# A nanobody against TON_0187, one variant at a time

The starting design was a 122-residue nanobody modelled against UPF0292 protein TON_0187 from Thermococcus onnurineus. It lay across a target helix, using its framework as well as its three CDR loops, with CDR3 reaching over to a neighbouring strand.

Target sequence: MYAENYKRFEELIDKLREFEGAIIVEGPRDEVALRNLGVRAEIIRLSRLPLSEIALIASSYGEVMILTDFDRKGEELARKLLRYLEGYPCRVDSETRKELKRIAKKDIKGIEDLYGLYLKVISVSDPHLEGIR

Starting nanobody: QVQLVESGGGLVQAGGSLRLSCAASGFTSSLPLMAWFRRAPGKEREFVAAIILRNGNTFYTDSVKGRFTISRDHAKNTVSLQMNSLRPEDTAVYYCAAAQVSPSGSDPEMYWGQGTRVTVSA

The two are predicted to dock like this:
Amino acid sequence: MYAENYKRFEELIDKLREFEGAIIVEGPRDEVALRNLGVRAEIIRLSRLPLSEIALIASSYGEVMILTDFDRKGEELARKLLRYLEGYPCRVDSETRKELKRIAKKDIKGIEDLYGLYLKVISVSDPHLEGIR
Amino acid sequence: QVQLVESGGGLVQAGGSLRLSCAASGFTSSLPLMAWFRRAPGKEREFVAAIILRNGNTFYTDSVKGRFTISRDHAKNTVSLQMNSLRPEDTAVYYCAAAQVSPSGSDPEMYWGQGTRVTVSA
């Protein structure tokens, strides 16, 4: 990651930590990564349920963040989920994923690697954080 | 075990009313929502109405807004759907559903009732 993006990346991680709604992710490794980052929001994994039902369940939390992988499949899932969520009475954050993709896509392909990237960023930004693992 | 038991379906003339009820039991954790879905002949099951159990907020598919009301019955763990100004296109099997976000490591689940038939004649 370019050093010019370190501050924005840390801001996005803080935003994740402060988020109180539901976060939709693709799988259990994504959930583990977010929990390691200190995210306390409800995490809803994609499953065999139709995306319309996943979106309905997530919408019941009032605010929904979409955090699918940065590849073509993850982009397609994000687009479909957003379309369903726009039909439900909730606020949707689709921009955090886009910002993370923009600044981190060359380093990682998705959310499951986000915690590892964070540890690298803070070790370069603050050499006194030697025990961050 | 989670159980959803529906009642109140039947035959009604266009412009009439019906009240569906769903009794829920066997839930071990708080539920985010309960909902009504319907399946018309030859169509896929579609969302009708939901109630968010933590705060009582409700929402509806556009075609039923102003005609249908989802509510919790304060006397029991039941959810009702009051259906007014019924139209022939409301003819379907109506399903009660409950969503549960399972504890750690599990995918979200949707539980369904058996369905109750509503027929609206012209």

Numbering is sequential along each chain rather than by antibody convention, and residues belong to the binder unless marked as the target's. L33, F37, F47 and F59 gathered around target L56, with F47 and F59 also meeting target Y88. I52 rested on target S60, A99 on target I57, and M110 spanned target L49, E53 and I57. At the strand, D107 formed a salt bridge with target R45.

All structures and outcomes here were computed, and none was measured in an assay.

## CDR1 and the strand-facing side of CDR3

For the first variant, V to L at position 101 with S to D at position 106, the predicted effect on binding was unfavorable. The longer L101 settled against target Y61, which valine had only grazed, while D106 stayed at the fringe of target R45. F47 lost target Y88. Neither substitution could be blamed alone, and the starting design remained the current lead.

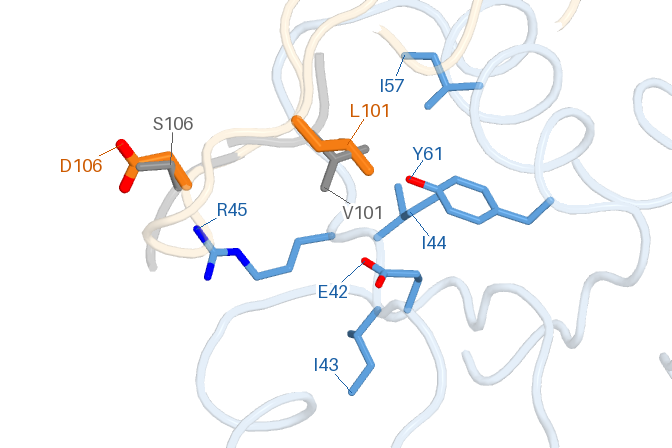
V to L at position 101 and S to D at position 106, with old side chains gray, new ones orange, and target residues, including R45 and Y61, blue. Here and below, any dashes link polar atoms that lie close in one sampled model; some don't hold up in repeat predictions, and the text doesn't count them.

Once P to L at position 32 was introduced, the nanobody became a slightly tighter binder in the model. This CDR1 proline had skimmed target S60 and Y61, whereas leucine lay against Y61, plausibly offering the ring more nonpolar surface. L33 let go of target S60, and S106 closed onto target R45. This variant became the current lead.

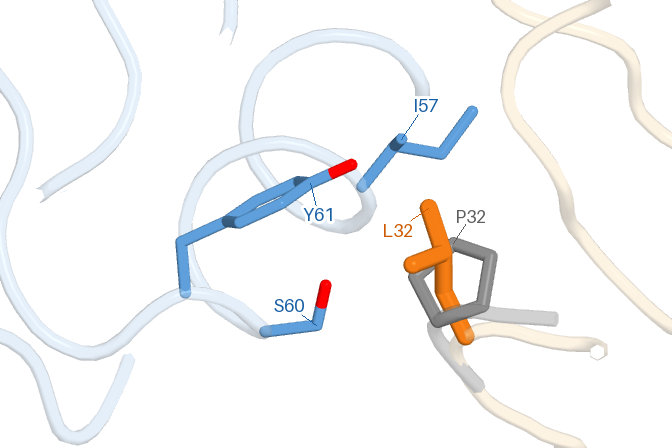
P to L at position 32, with target I57, S60 and Y61.

According to the structural model, R to Y at position 54 with G to L at position 105 decreased binding sharply. In CDR2, R54 had hydrogen-bonded to the backbone of target S60, and tyrosine found no lasting partner. L105 gained a backbone hydrogen bond to target R45, but its neighbour S106 stopped leaning on that residue. Either the lost arginine or the added bulk in CDR3 could have been responsible.

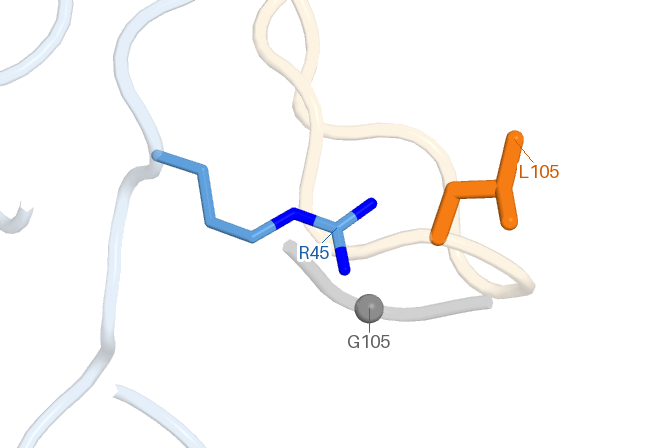
G to L at position 105 beside target R45, with the old binder laid onto the new pose.

The sequence containing S to W at position 106 was predicted to bind more loosely. Serine had hydrogen-bonded to target E31 and paired backbone to backbone with target R45. Tryptophan gave these up to lie against target E42. The indole was probably too large for the serine's place beside the strand, and a new backbone bond from G105 to target R45 did not make up the difference.

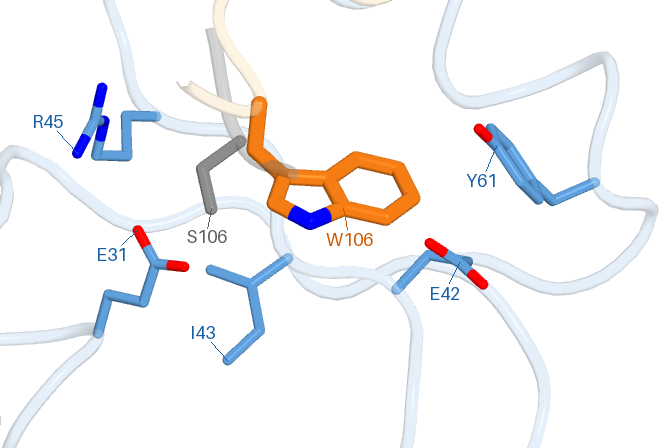
S to W at position 106, with target E31, E42 and R45.

With L to P at position 32 and E to Q at position 109, the target was expected to be held more weakly. Restoring proline removed the contact with target Y61, while Q109 remained as peripheral as the glutamate. CDR3 also shifted, with G105 replacing S106 as the hydrogen-bonding partner of target E31 and R45. The result agreed with a preference for L32, although Q109 may have contributed.

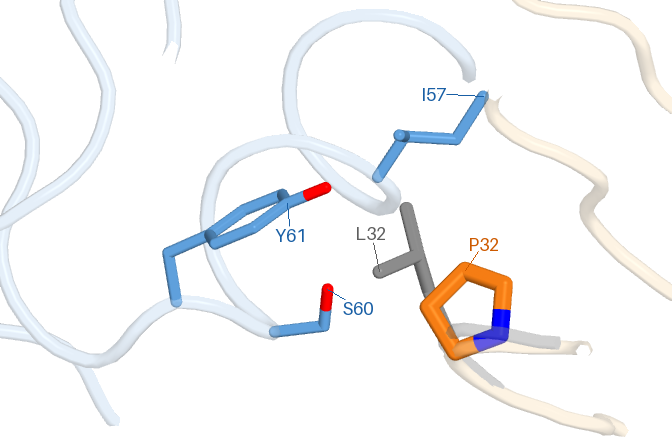
L to P at position 32, with target I57, S60 and Y61.

For V to L at position 101 with S to E at position 106, the computed verdict was slightly unfavorable. The serine's hydrogen bonds gave way to a carboxylate near target E31 and E42, where repulsion seemed likely. L101 made only glancing contact, and L32 came away from target Y61.

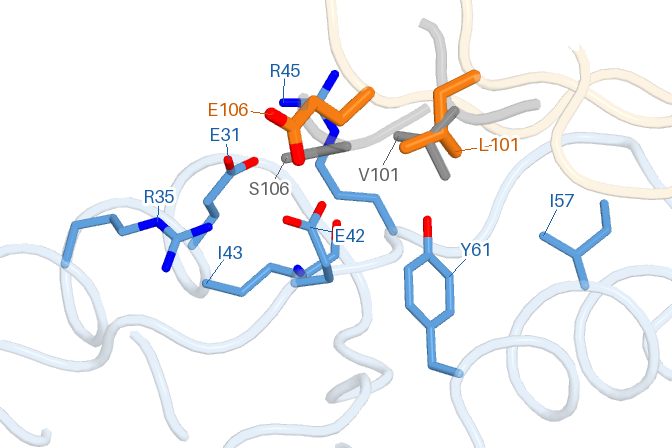
S to E at position 106 and V to L at position 101, with target E31, E42, R45 and Y61.

## CDR2 at the helix end, and the CDR3 salt bridge

Once I to K at position 52 and S to E at position 106 were introduced, predicted binding became far weaker. Lysine still lay on target S60, as isoleucine had, and added hydrogen bonds to the backbone of target S59 and P89. E106, however, lost the serine's hold on the strand, F47 left target L56, and M110 left target I57. New polar contacts apparently could not repay these losses.

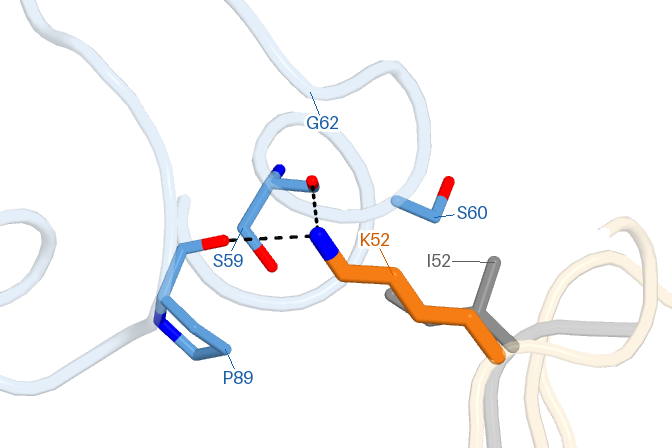
I to K at position 52, with target S59, S60 and P89.

In the model, D to E at position 107 left binding essentially unaffected. The longer acid exchanged the salt bridge with target R45 for contact with target S47, amid scattered gains and losses elsewhere. That suggested the bridge was dispensable, as exposed ion pairs often are. The current lead kept D107.

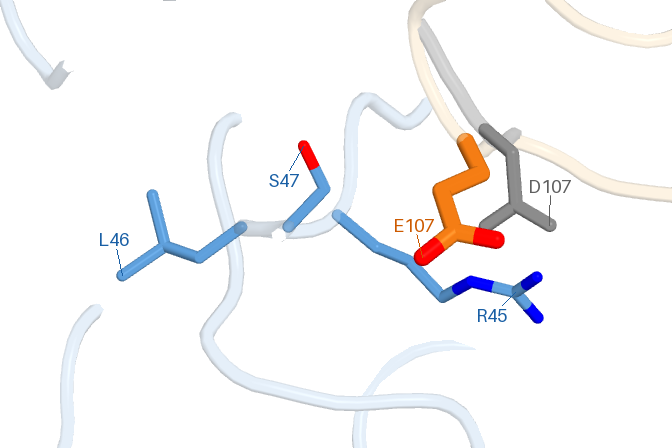
D to E at position 107, with target R45, L46 and S47.

The variant containing I to T at position 52 and E to A at position 109 was computed to bind more loosely. Threonine preserved the contact with target S60, and position 109 stayed marginal. S106 eased off target R45, but other contacts formed, including R54 against target Y61. The contacts offered no clear explanation.

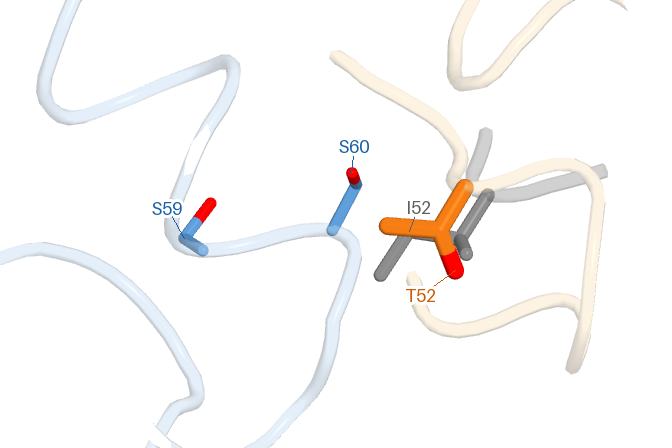
I to T at position 52, with target S59 and S60.

With N to I at position 57 and G to S at position 105, the target was expected to be held more tightly. The binder's N57 had lacked a stable partner, but isoleucine reached target P89, a sensible pairing of nonpolar surfaces. S105 only brushed the strand, as glycine had, and S106 drew back from target R45. The CDR2 contact was the likelier cause, though it was not isolated. Both substitutions entered the current lead.

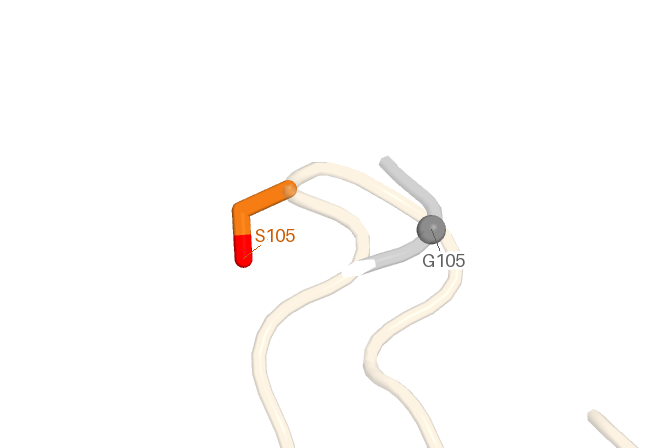
G to S at position 105, with the old binder laid onto the new pose and no target residue near enough to draw.

## Around target S60 and Y61

For R to Y at position 54, now on its own, the predicted verdict was unfavorable. Arginine had hydrogen-bonded to the backbone of target S60 and Y61, and tyrosine merely skirted them. Carbonyls at the end of a helix lack their usual partners, which probably made a flexible, positively charged donor the better fit. This could also explain part of the earlier loss with Y54.

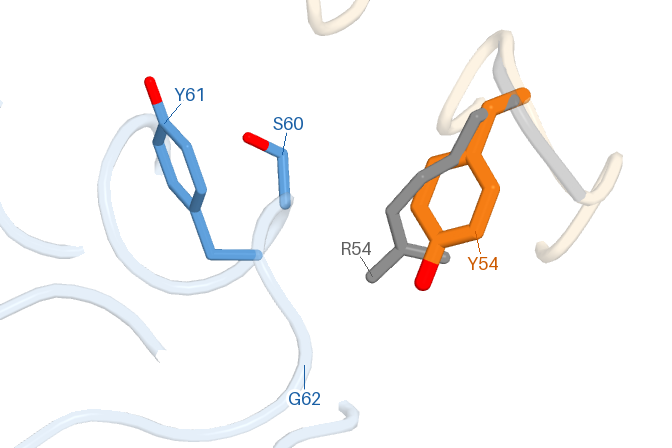
R to Y at position 54, with target S60, Y61 and G62.

Once L to M at position 32 and V to N at position 101 were introduced, modelled binding was neither tighter nor weaker. Methionine covered target Y61 as leucine had, and N101 stayed on the margin. S104 gained hydrogen bonds to target E31 and R45, while P108 lost target I57. Neither substitution was carried forward.

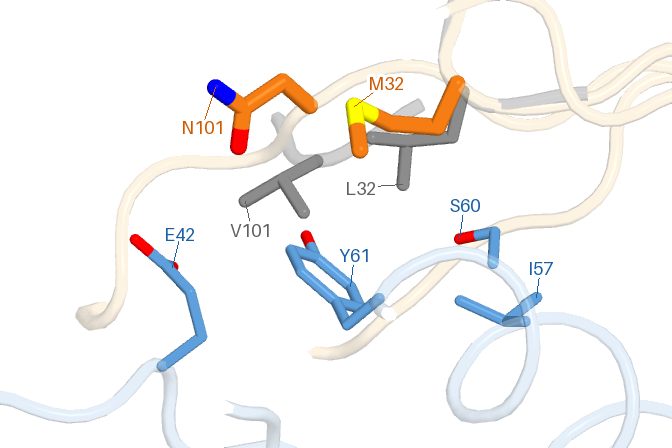
L to M at position 32 and V to N at position 101, with target E42, S60 and Y61.

According to the prediction, I to H at position 52 with D to W at position 107 left binding about the same. Histidine kept the contact with target S60 and added a hydrogen bond to target S59. Tryptophan replaced the salt bridge by lying along target R45 and S47, again suggesting that position 107 did not need a charge. The current lead was unchanged.

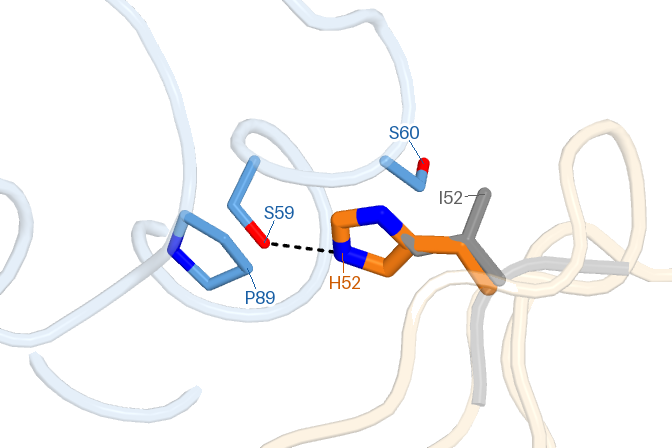
I to H at position 52, with target S59, S60 and P89.

The sequence containing L to A at position 32 bound more loosely in the model. Alanine fell short of target Y61 and scarcely reached target S60. Farther off, binder I57 slipped from target P89, and P108 from target I57. Taken with the proline and methionine variants, this suggested that position 32 benefited from a larger hydrophobic side chain.

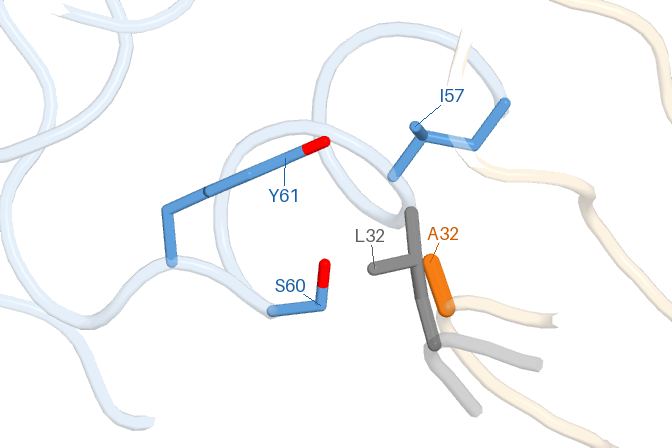
L to A at position 32, with target I57, S60 and Y61.

## The hydrophobic patch under CDR3 and its rim

With V to Y at position 101 and P to E at position 108, the target was expected to be held far more weakly. P108 had sat on target I44 and I57, a poor environment for a charge. The nanobody now adopted a different pose, with E108 hydrogen-bonding to target L51, S52 and Y84, and Y101 finding no consistent contact. Those new bonds probably reflected displacement from the original site, though the tyrosine's share was unresolved.

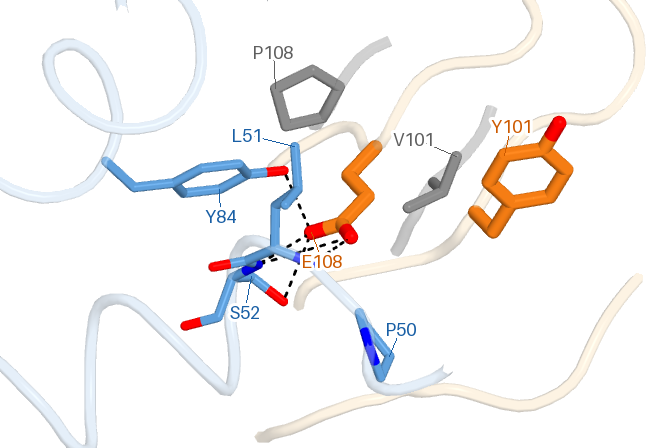
P to E at position 108 and V to Y at position 101, with target P50, L51, S52 and Y84 and the old binder laid onto the new pose.

For M to K at position 110, the computed verdict was strongly unfavorable. Methionine had lain across target E53 and I57, and with lysine the nanobody could not be placed reliably. Pairing with target E53 might have looked attractive, but the cost of burying a charge beside target I57 was plausibly greater.

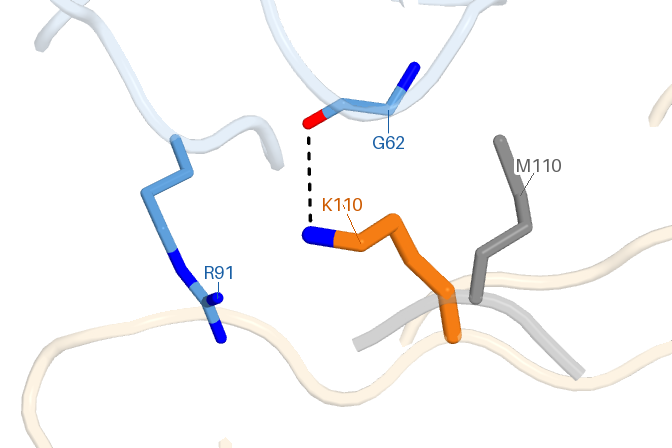
M to K at position 110, with target G62 and R91 and the old binder laid onto the new pose.

Once V to I at position 101 and S to G at position 106 were introduced, the nanobody became a tighter predicted binder. I101 lightly touched target I44 and I57 as well as Y61, which valine had grazed. S106 was by now only loosely engaged, and so was glycine. The clearest gain was P108 reaching target I54, perhaps because a more flexible loop seated better. Both substitutions joined the current lead, with the credit unassigned.

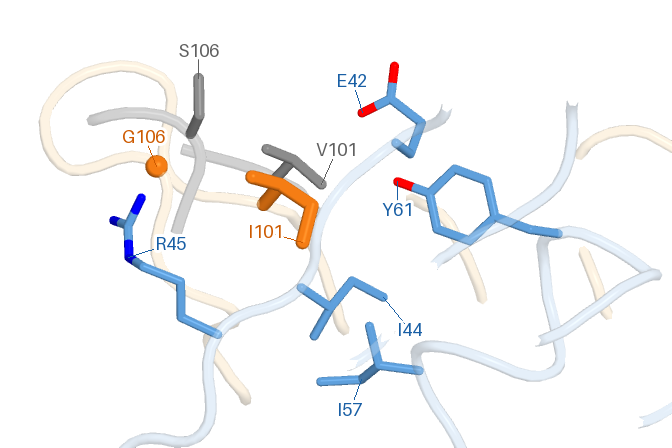
V to I at position 101 and S to G at position 106, with target I44, R45, I57 and Y61.

According to the model, I to Y at position 57 with E to V at position 109 decreased binding. Tyrosine pressed against target P89, which isoleucine only brushed in this lead, and position 109 remained peripheral. F37 and F47 both lost target L56, however, so a closer fit at the edge may have come at the expense of the centre.

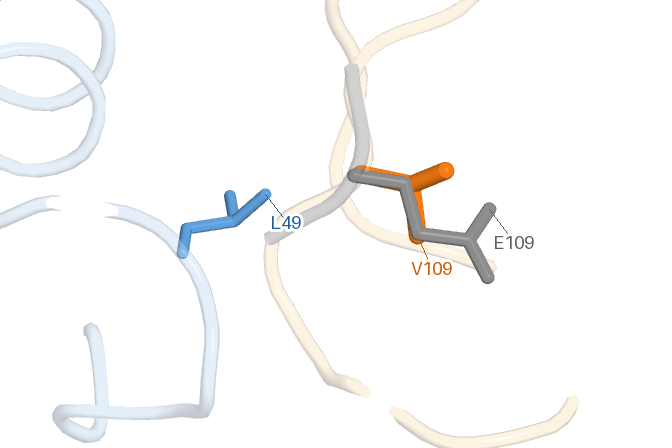
E to V at position 109, with target L49.

The sequence containing L to I at position 32 and S to G at position 102 was predicted to bind with about unchanged tightness. Isoleucine met target Y61 more lightly than leucine, position 102 stayed clear of the target, and D107 gained contact with target S47. The looser fit at position 32 was apparently tolerated or offset, and the current lead stood.

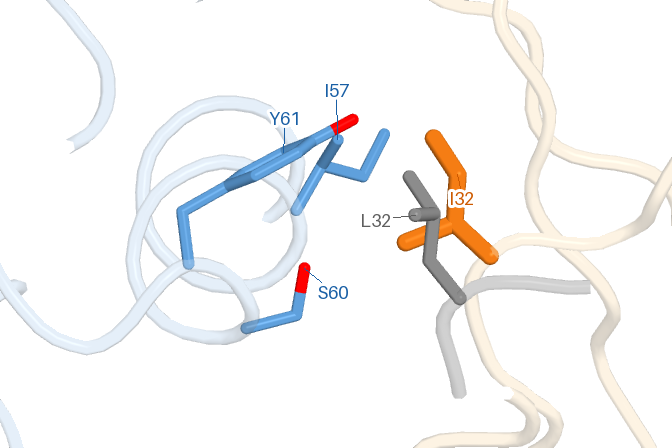
L to I at position 32, with target I57, S60 and Y61.

## The whole interface

The best design carried P to L at position 32, N to I at position 57, V to I at position 101, G to S at position 105 and S to G at position 106. It ranked far above the start in predicted binding, with a confidently modelled interface.

Final nanobody: QVQLVESGGGLVQAGGSLRLSCAASGFTSSLLLMAWFRRAPGKEREFVAAIILRNGITFYTDSVKGRFTISRDHAKNTVSLQMNSLRPEDTAVYYCAAAQISPSSGDPEMYWGQGTRVTVSA

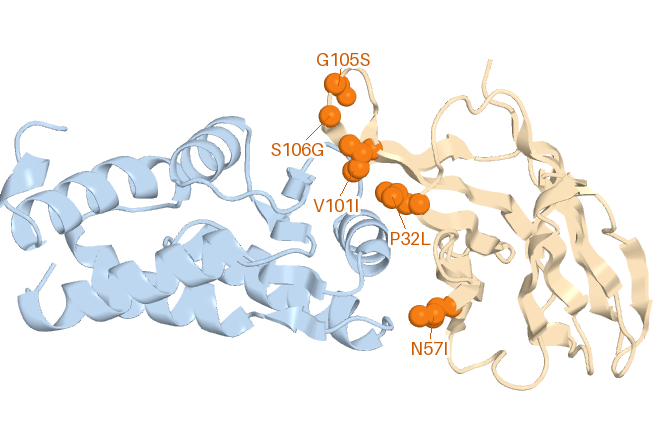
The final complex, with the target pale blue, the binder pale orange, and side chains that differ from the start as orange spheres.

The predictions favored a hydrophobic grip on the target helix. L33, F37, F47 and F59 surrounded target L56, and A99 met target I57, although none of these was varied. P108 covered target I44, L49, I54 and I57, with M110 alongside. At the helix end, the model preferred a sizeable nonpolar residue at position 32 near target Y61, and arginine at position 54 to bond with the target backbone. I52 rested on target S60, where histidine also seemed acceptable.

Isoleucines at binder positions 57 and 101 and small residues at 105 and 106 were favored too, though those gains came in pairs. Position 107 tolerated losing its salt bridge. The predictions argued against a charge at 108 or 110, tyrosine at 54, alanine or proline at 32, and a bulky or acidic residue at 106. Extra hydrogen bonds did not rescue variants in which the central hydrophobic contacts came apart.